# Design review: an antibody Fv against a Planctomycetaceae peptidyl-prolyl isomerase

The binder covers two adjoining surfaces of a peptidyl-prolyl cis-trans isomerase from a Planctomycetaceae bacterium: a pocket of aromatic and aliphatic residues, and a pair of strands that, with their connecting turn, mix acidic and nonpolar side chains.

Target sequence: MTESTTKTIDFGDCVQIHYTSKSLEGSIIETSARRDPFEFIVGADDVVPGLSKGLIGLSQGDKHSLAIPADQAFGKHNPDLIQSVSRLFVRQNVQAGDQLIAEVEGAPLDVWVQKVFEDEVQLDANHPLAGETLLIDIEIVHVESAEAAQTG

Starting heavy chain (HC) and light chain (LC) variable domains: VH: QVQLVQSGAEVKKPGSSVKVSCKASGGTLSNTVVSWVRQAPGQGLEWMGWIDPSSGNTNYAQKFQGRVIITADESSNTAYMELNSLKSEDTAVYYCAKREKPQRTPLVKKKPEFKVIWGQGTMVTVSS VL: DIVLTQTPLSLPVSLGDQASISCRSSQSVVDISGTILLHWYLQKPGQSPKLLIYKVSNRASGVPDRFSGSGSGTDFTLKISRVEAEDLGVYFCSQTNPLMQTTFGAGTKLELK

Binder residues always carry HC or LC, and residues without a prefix belong to the target. Numbering runs sequentially along each chain and follows no antibody scheme. At the start, the tip of CDR-H3 reaches the pocket around Y19, F38 and L51, while its base joins CDR-L1 and CDR-L3 around the strands from I101 to D110. All structures and outcomes here are computational predictions, and none has been confirmed by experiment.

## HC R104->N and LC I32->R

The variant combining HC R104->N with LC I32->R is a poorer predicted binder than the start, which remains the working design. In CDR-H3, HC R104 lies against L109 and H127 and hydrogen bonds to the backbone of D110 and A125, whereas the shorter asparagine touches only P128. In CDR-L1, LC I32 sits in a largely nonpolar patch including A102, V104, L123 and A125, and pairs its backbone with that of E103. Arginine gives up that seat and turns toward D80. Either loss could account for the result.

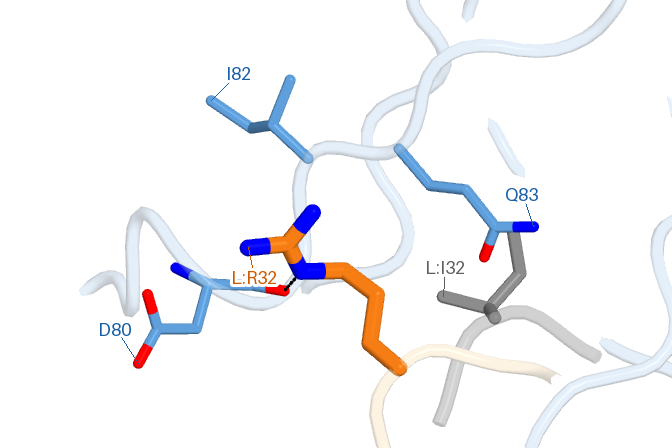
LC I32->R near target D80, I82 and Q83, with the old binder laid onto the new pose, the old side chain in gray, the new one in orange and target residues in blue. In every panel, a dashed line is a polar contact in that particular model; some don't hold up in repeat predictions, and the text doesn't count them.

## HC P102->A and LC P98->L

Together, HC P102->A and LC P98->L leave predicted binding about the same, and neither is kept. The alanine in CDR-H3 trades contact with L109 for a backbone hydrogen bond to P108. The leucine in CDR-L3 retains V85 and the backbone bond to E103 but loses F89. These small gains and losses plausibly cancel.

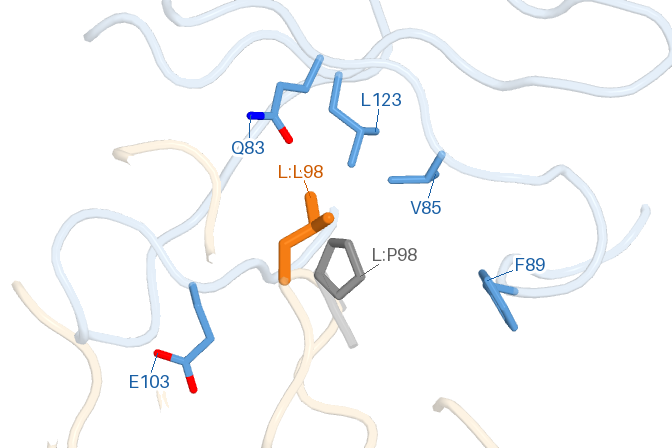
LC P98->L among target Q83, V85, F89, E103 and L123.

## HC R104->K and LC I32->R

Pairing HC R104->K with LC I32->R is predicted to destabilize the complex, so the working design stands. Lysine preserves the positive charge and forms a salt bridge with D110, but it lacks the bonds that arginine makes to the target backbone. LC R32 again leaves the nonpolar patch for D80. Keeping the charge at HC 104 does not rescue the pair, although the cost of each replacement remains unresolved.

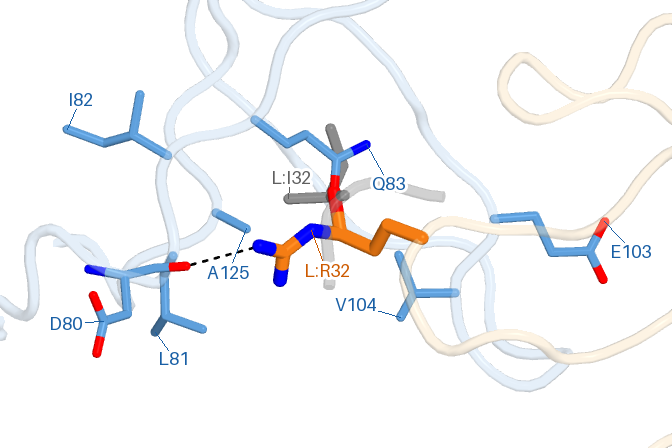
LC I32->R with target D80, Q83, E103, V104 and A125, the old binder laid onto the new pose.

## HC W50->K and HC D52->K

With HC W50->K and HC D52->K in CDR-H2, the variant is expected to be a far weaker binder and is dropped. HC W50 rests on I101, and HC D52 lies near the like-charged D110. Reversing that charge looks attractive on paper, but the variant also removes a broad aromatic surface. Its position on the target is too uncertain for any new contacts to explain the decline.

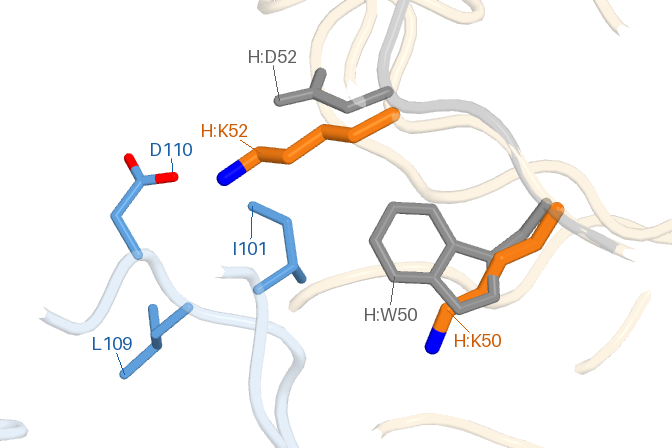
HC W50->K and HC D52->K near target I101, L109 and D110, with the variant laid onto the earlier design's pose.

## HC P102->Y and LC S33->D

HC P102->Y and LC S33->D give a better predicted binder, which becomes the working design. Where proline meets only L109, tyrosine also covers V104 and A107, hydrogen bonds to the V104 backbone and pairs its own backbone with P108. Alanine made that last bond too, in a variant with no benefit, which suggests that the ring adds something useful. LC D33 keeps the serine's contacts with E105 while bringing a like charge close to it. The tyrosine has the more persuasive contacts, but its contribution is not isolated.

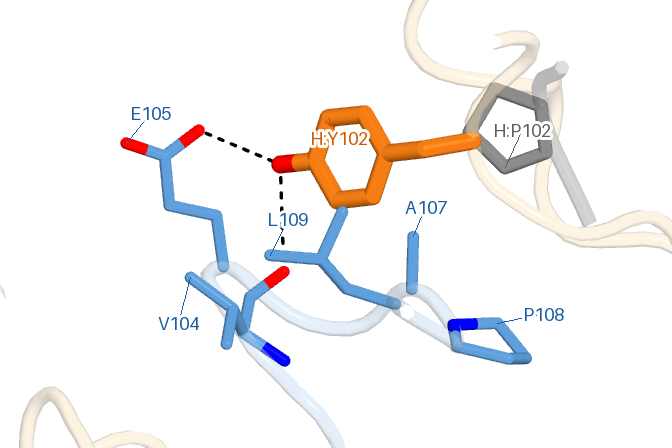
HC P102->Y beside target V104, E105, A107, P108 and L109.

## HC L107->F, HC K109->Q and LC I32->F

The combination of HC L107->F, HC K109->Q and LC I32->F is predicted to stabilize the complex, and all three are carried forward. At the CDR-H3 tip, HC F107 meets the same Y19, F38, L51 and I136 as leucine and keeps the backbone bond to V48, so the ring may simply fill this aromatic pocket better. HC Q109 only grazes the target, where lysine touched F74 and bonded backbone to backbone with D46. LC F32 reaches L123 and A125, which isoleucine no longer touches in the preceding design, and adds a hydrogen bond from its backbone to Q83. Unlike arginine, it stays in the nonpolar patch.

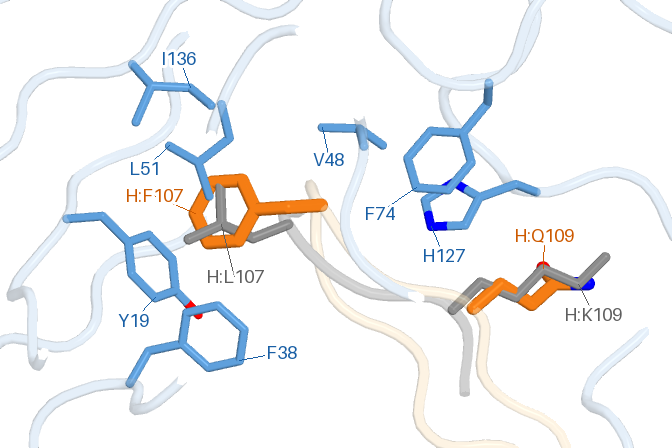
HC L107->F and HC K109->Q with target Y19, F38, V48, L51, F74, H127 and I136.

## HC R99->W and HC V108->Y

A variant bearing HC R99->W and HC V108->Y is expected to be a stronger binder and takes over as the working design. At the base of CDR-H3, tryptophan forfeits the arginine's salt bridge with E103 and its bond to the G106 backbone, and merely brushes P108. At the pocket, tyrosine retains the valine's contacts with F38 and V47, extends to F40 and hydrogen bonds to D46. A ring with a polar tip seems well suited to this mixed surface, though the gain belongs to the pair.

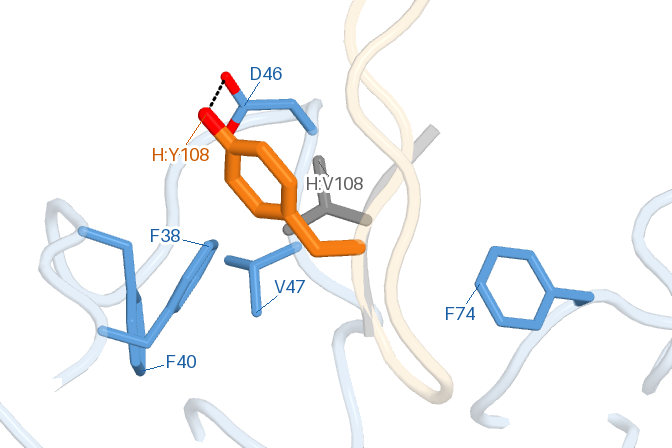
HC V108->Y against target F38, F40, D46, V47 and F74.

## HC Q103->W and LC L99->F

Introducing HC Q103->W and LC L99->F yields a poorer predicted binder, and both are discarded. HC Q103 only skims F38, and tryptophan finds no lasting partner there. In CDR-L3, phenylalanine keeps V85 and F89 but exchanges A102 for L123. Elsewhere, HC T105 loses F38 and LC T96 loses E103, so the added bulk may unsettle the loops for little return.

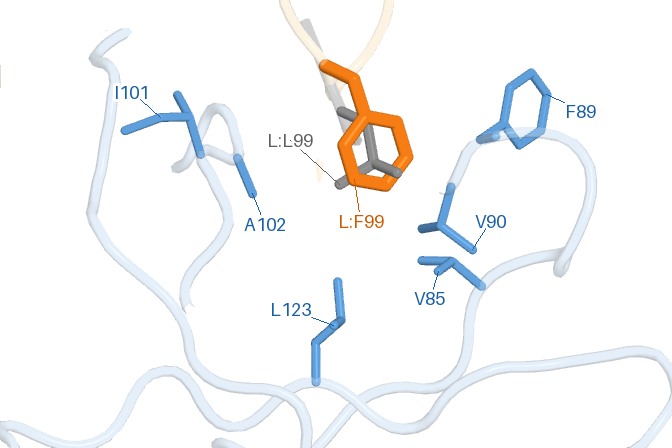
LC L99->F among target V85, F89, V90, I101, A102 and L123.

## HC K101->H, HC K111->H and LC M100->Y

The replacements HC K101->H, HC K111->H and LC M100->Y are predicted to destabilize the complex severely and are not adopted. In the working design, HC K101 forms a salt bridge with D110 while lying along I101 and P108, HC K111 pairs with E105, and LC M100 contacts E103 and P108. Histidine is shorter and mostly neutral, so it probably cannot sustain those salt bridges, and tyrosine may crowd the methionine's site. The variant cannot be placed reliably, so both ideas remain inferences.

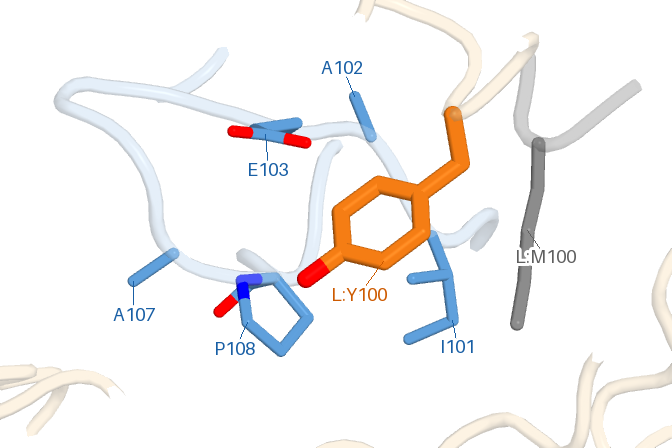
LC M100->Y near target I101, A102, E103, A107 and P108.

## HC T105->R

On its own, HC T105->R makes a better predicted binder and joins the working design. Arginine keeps the threonine's contact with F38 and the hydrogen bond from its backbone to H127. It also reaches far enough to form a salt bridge with E30 and a hydrogen bond with Y19, while HC F107 gains contact with F40. These additions at the pocket appear to outweigh the nearby positive charge of R35.

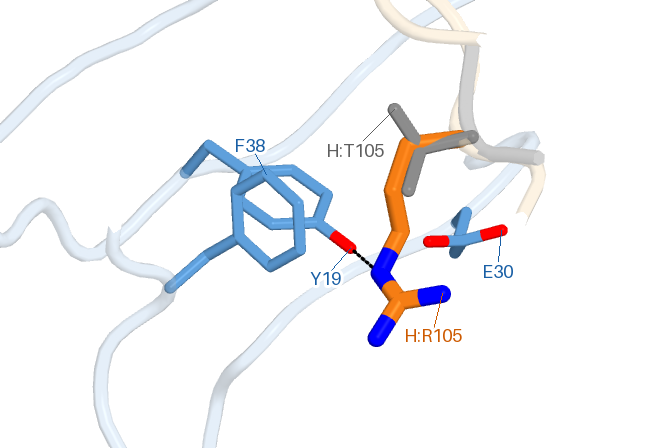
HC T105->R with target Y19, E30 and F38.

## LC P98->M

Predicted binding is essentially unchanged by LC P98->M, so proline stays. Methionine adds contact with V85 and preserves the backbone bond to E103. That bond may matter more here than the side chain does.

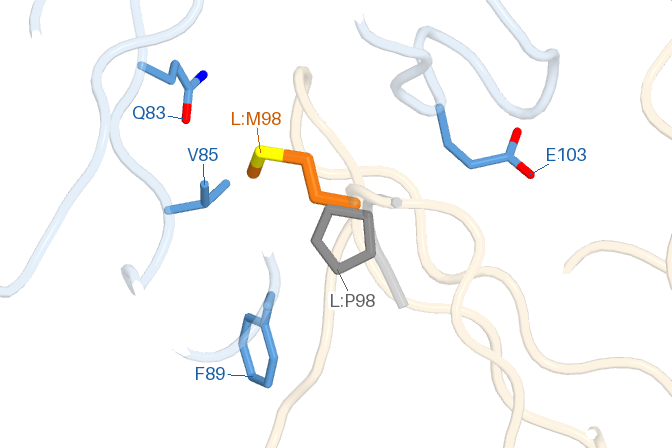
LC P98->M beside target Q83, V85, F89 and E103.

## HC F107->M

The HC F107->M variant is expected to be a much weaker binder, and the working design keeps phenylalanine. Methionine still meets Y19, F38, L51 and I136 and now touches E30, but it loses I17, F40 and the backbone bond to V48. HC R105 also loses its bond to Y19. A slim, flexible side chain seems to seat the whole loop less well than a rigid ring.

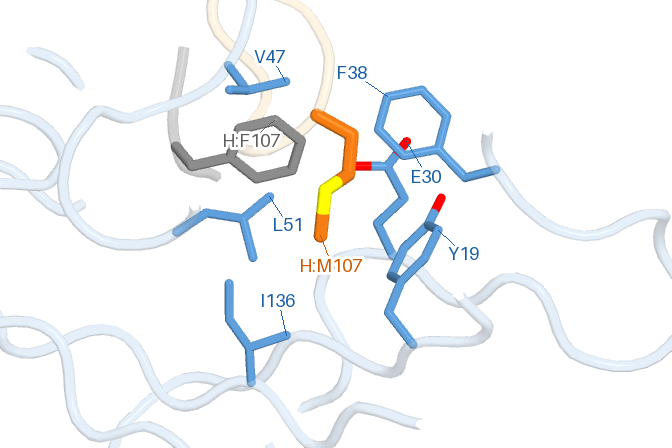
HC F107->M among target Y19, E30, F38, V47, L51 and I136, with the old binder laid onto the new pose.

## LC P98->L

Made alone, LC P98->L is predicted neither to stabilize nor to destabilize the complex appreciably, and it is not retained. Leucine adds contacts with V85 and A102, and the backbone bond to E103 persists. As with methionine, extra nonpolar contact here brings no clear advantage.

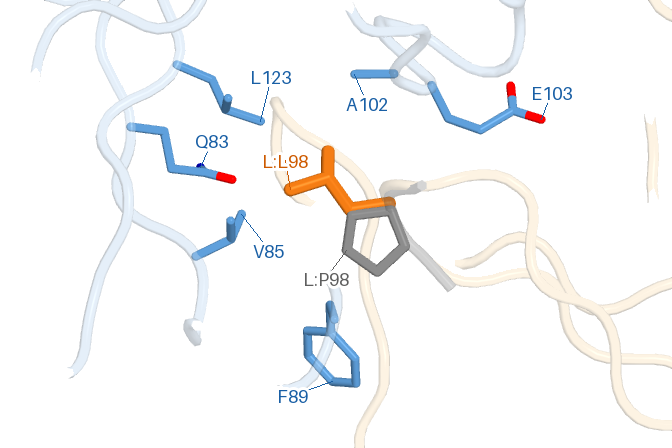
LC P98->L with target Q83, V85, F89, A102, E103 and L123.

## HC P106->R

HC P106->R produces a far poorer predicted binder and is set aside. Proline fits against S21 and E30, whereas arginine hydrogen bonds to S21 and lies against I29 and L129. The neighboring HC F107 then loses I17 and F40, which suggests that the compact, constrained proline helps aim that ring into the pocket.

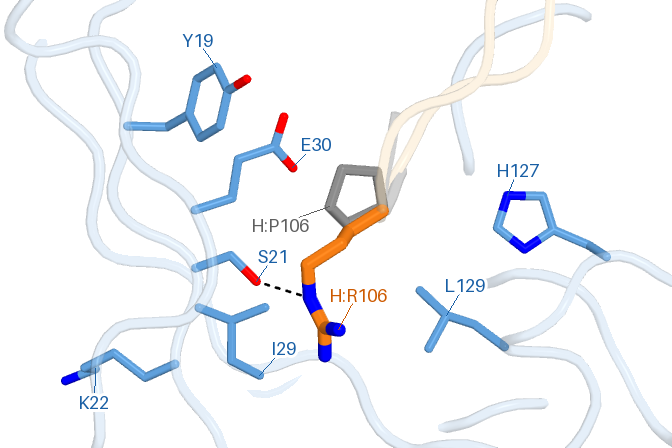
HC P106->R near target Y19, S21, I29, E30, H127 and L129.

## HC F107->L

The reversion HC F107->L is predicted to destabilize the complex greatly, so phenylalanine remains. Leucine keeps Y19, F38, L51, I136 and the backbone bond to V48, yet like methionine it misses I17 and F40, and HC R105 again loses Y19. The shared problem therefore appears to be incomplete filling of the pocket, with effects along the loop. This isolates the value of HC F107 in the present design, though not its share of the earlier combined gain.

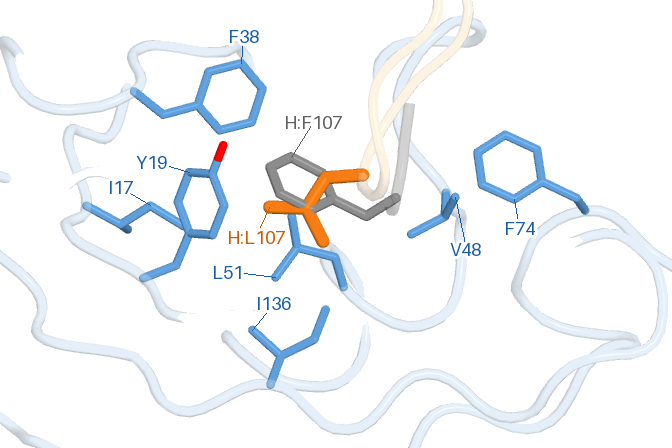
HC F107->L among target I17, Y19, F38, V48, L51, F74 and I136.

## The resulting design

The best design overall is the one completed by HC T105->R, and it is a far better predicted binder than the start, with a confidently modelled interface. It also carries HC R99->W, HC P102->Y, HC L107->F, HC V108->Y, HC K109->Q, LC I32->F and LC S33->D.

Final sequences: VH: QVQLVQSGAEVKKPGSSVKVSCKASGGTLSNTVVSWVRQAPGQGLEWMGWIDPSSGNTNYAQKFQGRVIITADESSNTAYMELNSLKSEDTAVYYCAKWEKYQRRPFYQKKPEFKVIWGQGTMVTVSS VL: DIVLTQTPLSLPVSLGDQASISCRSSQSVVDFDGTILLHWYLQKPGQSPKLLIYKVSNRASGVPDRFSGSGSGTDFTLKISRVEAEDLGVYFCSQTNPLMQTTFGAGTKLELK

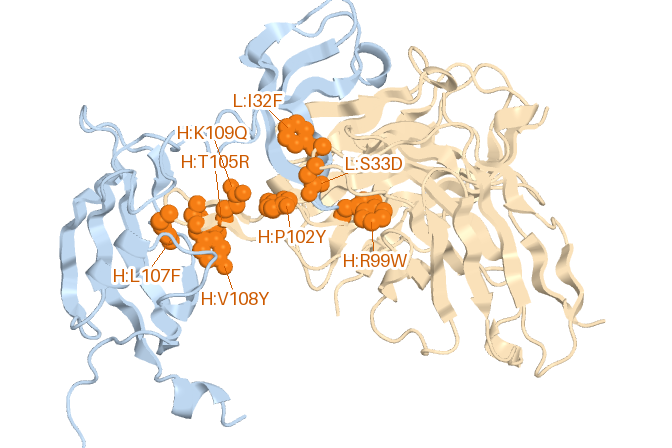
The whole final complex, with the target in pale blue, the binder in pale orange and side chains that differ from the start as orange spheres.

## What this target wants from a binder

The predictions favor a CDR-H3 tip that fills the aromatic pocket and engages its polar edge. Single replacements give the clearest support to phenylalanine at HC 107, proline beside it at HC 106, and arginine at HC 105 reaching E30 and Y19. Combined replacements also favor tyrosine at HC 108 near F40 and D46, tyrosine at HC 102 along V104 to L109, and a nonpolar ring at LC 32 by L123 and A125.

Along the acidic strands, the favored designs keep lysines at HC 101 and HC 111 for D110 and E105, arginine at HC 104 for bonds to the target backbone, and HC W50, LC L99 and LC M100 for nonpolar contact, although none of these is tested alone. LC 98 bonds through its backbone and accepts proline, leucine or methionine.

The predictions argue against leucine or methionine at HC 107 and arginine at HC 106. With less certainty about the individual cause, they also disfavor arginine at LC 32, paired lysines at HC 50 and HC 52, histidines in place of the salt-bridging lysines, and added aromatic bulk at HC 103, LC 99 or LC 100.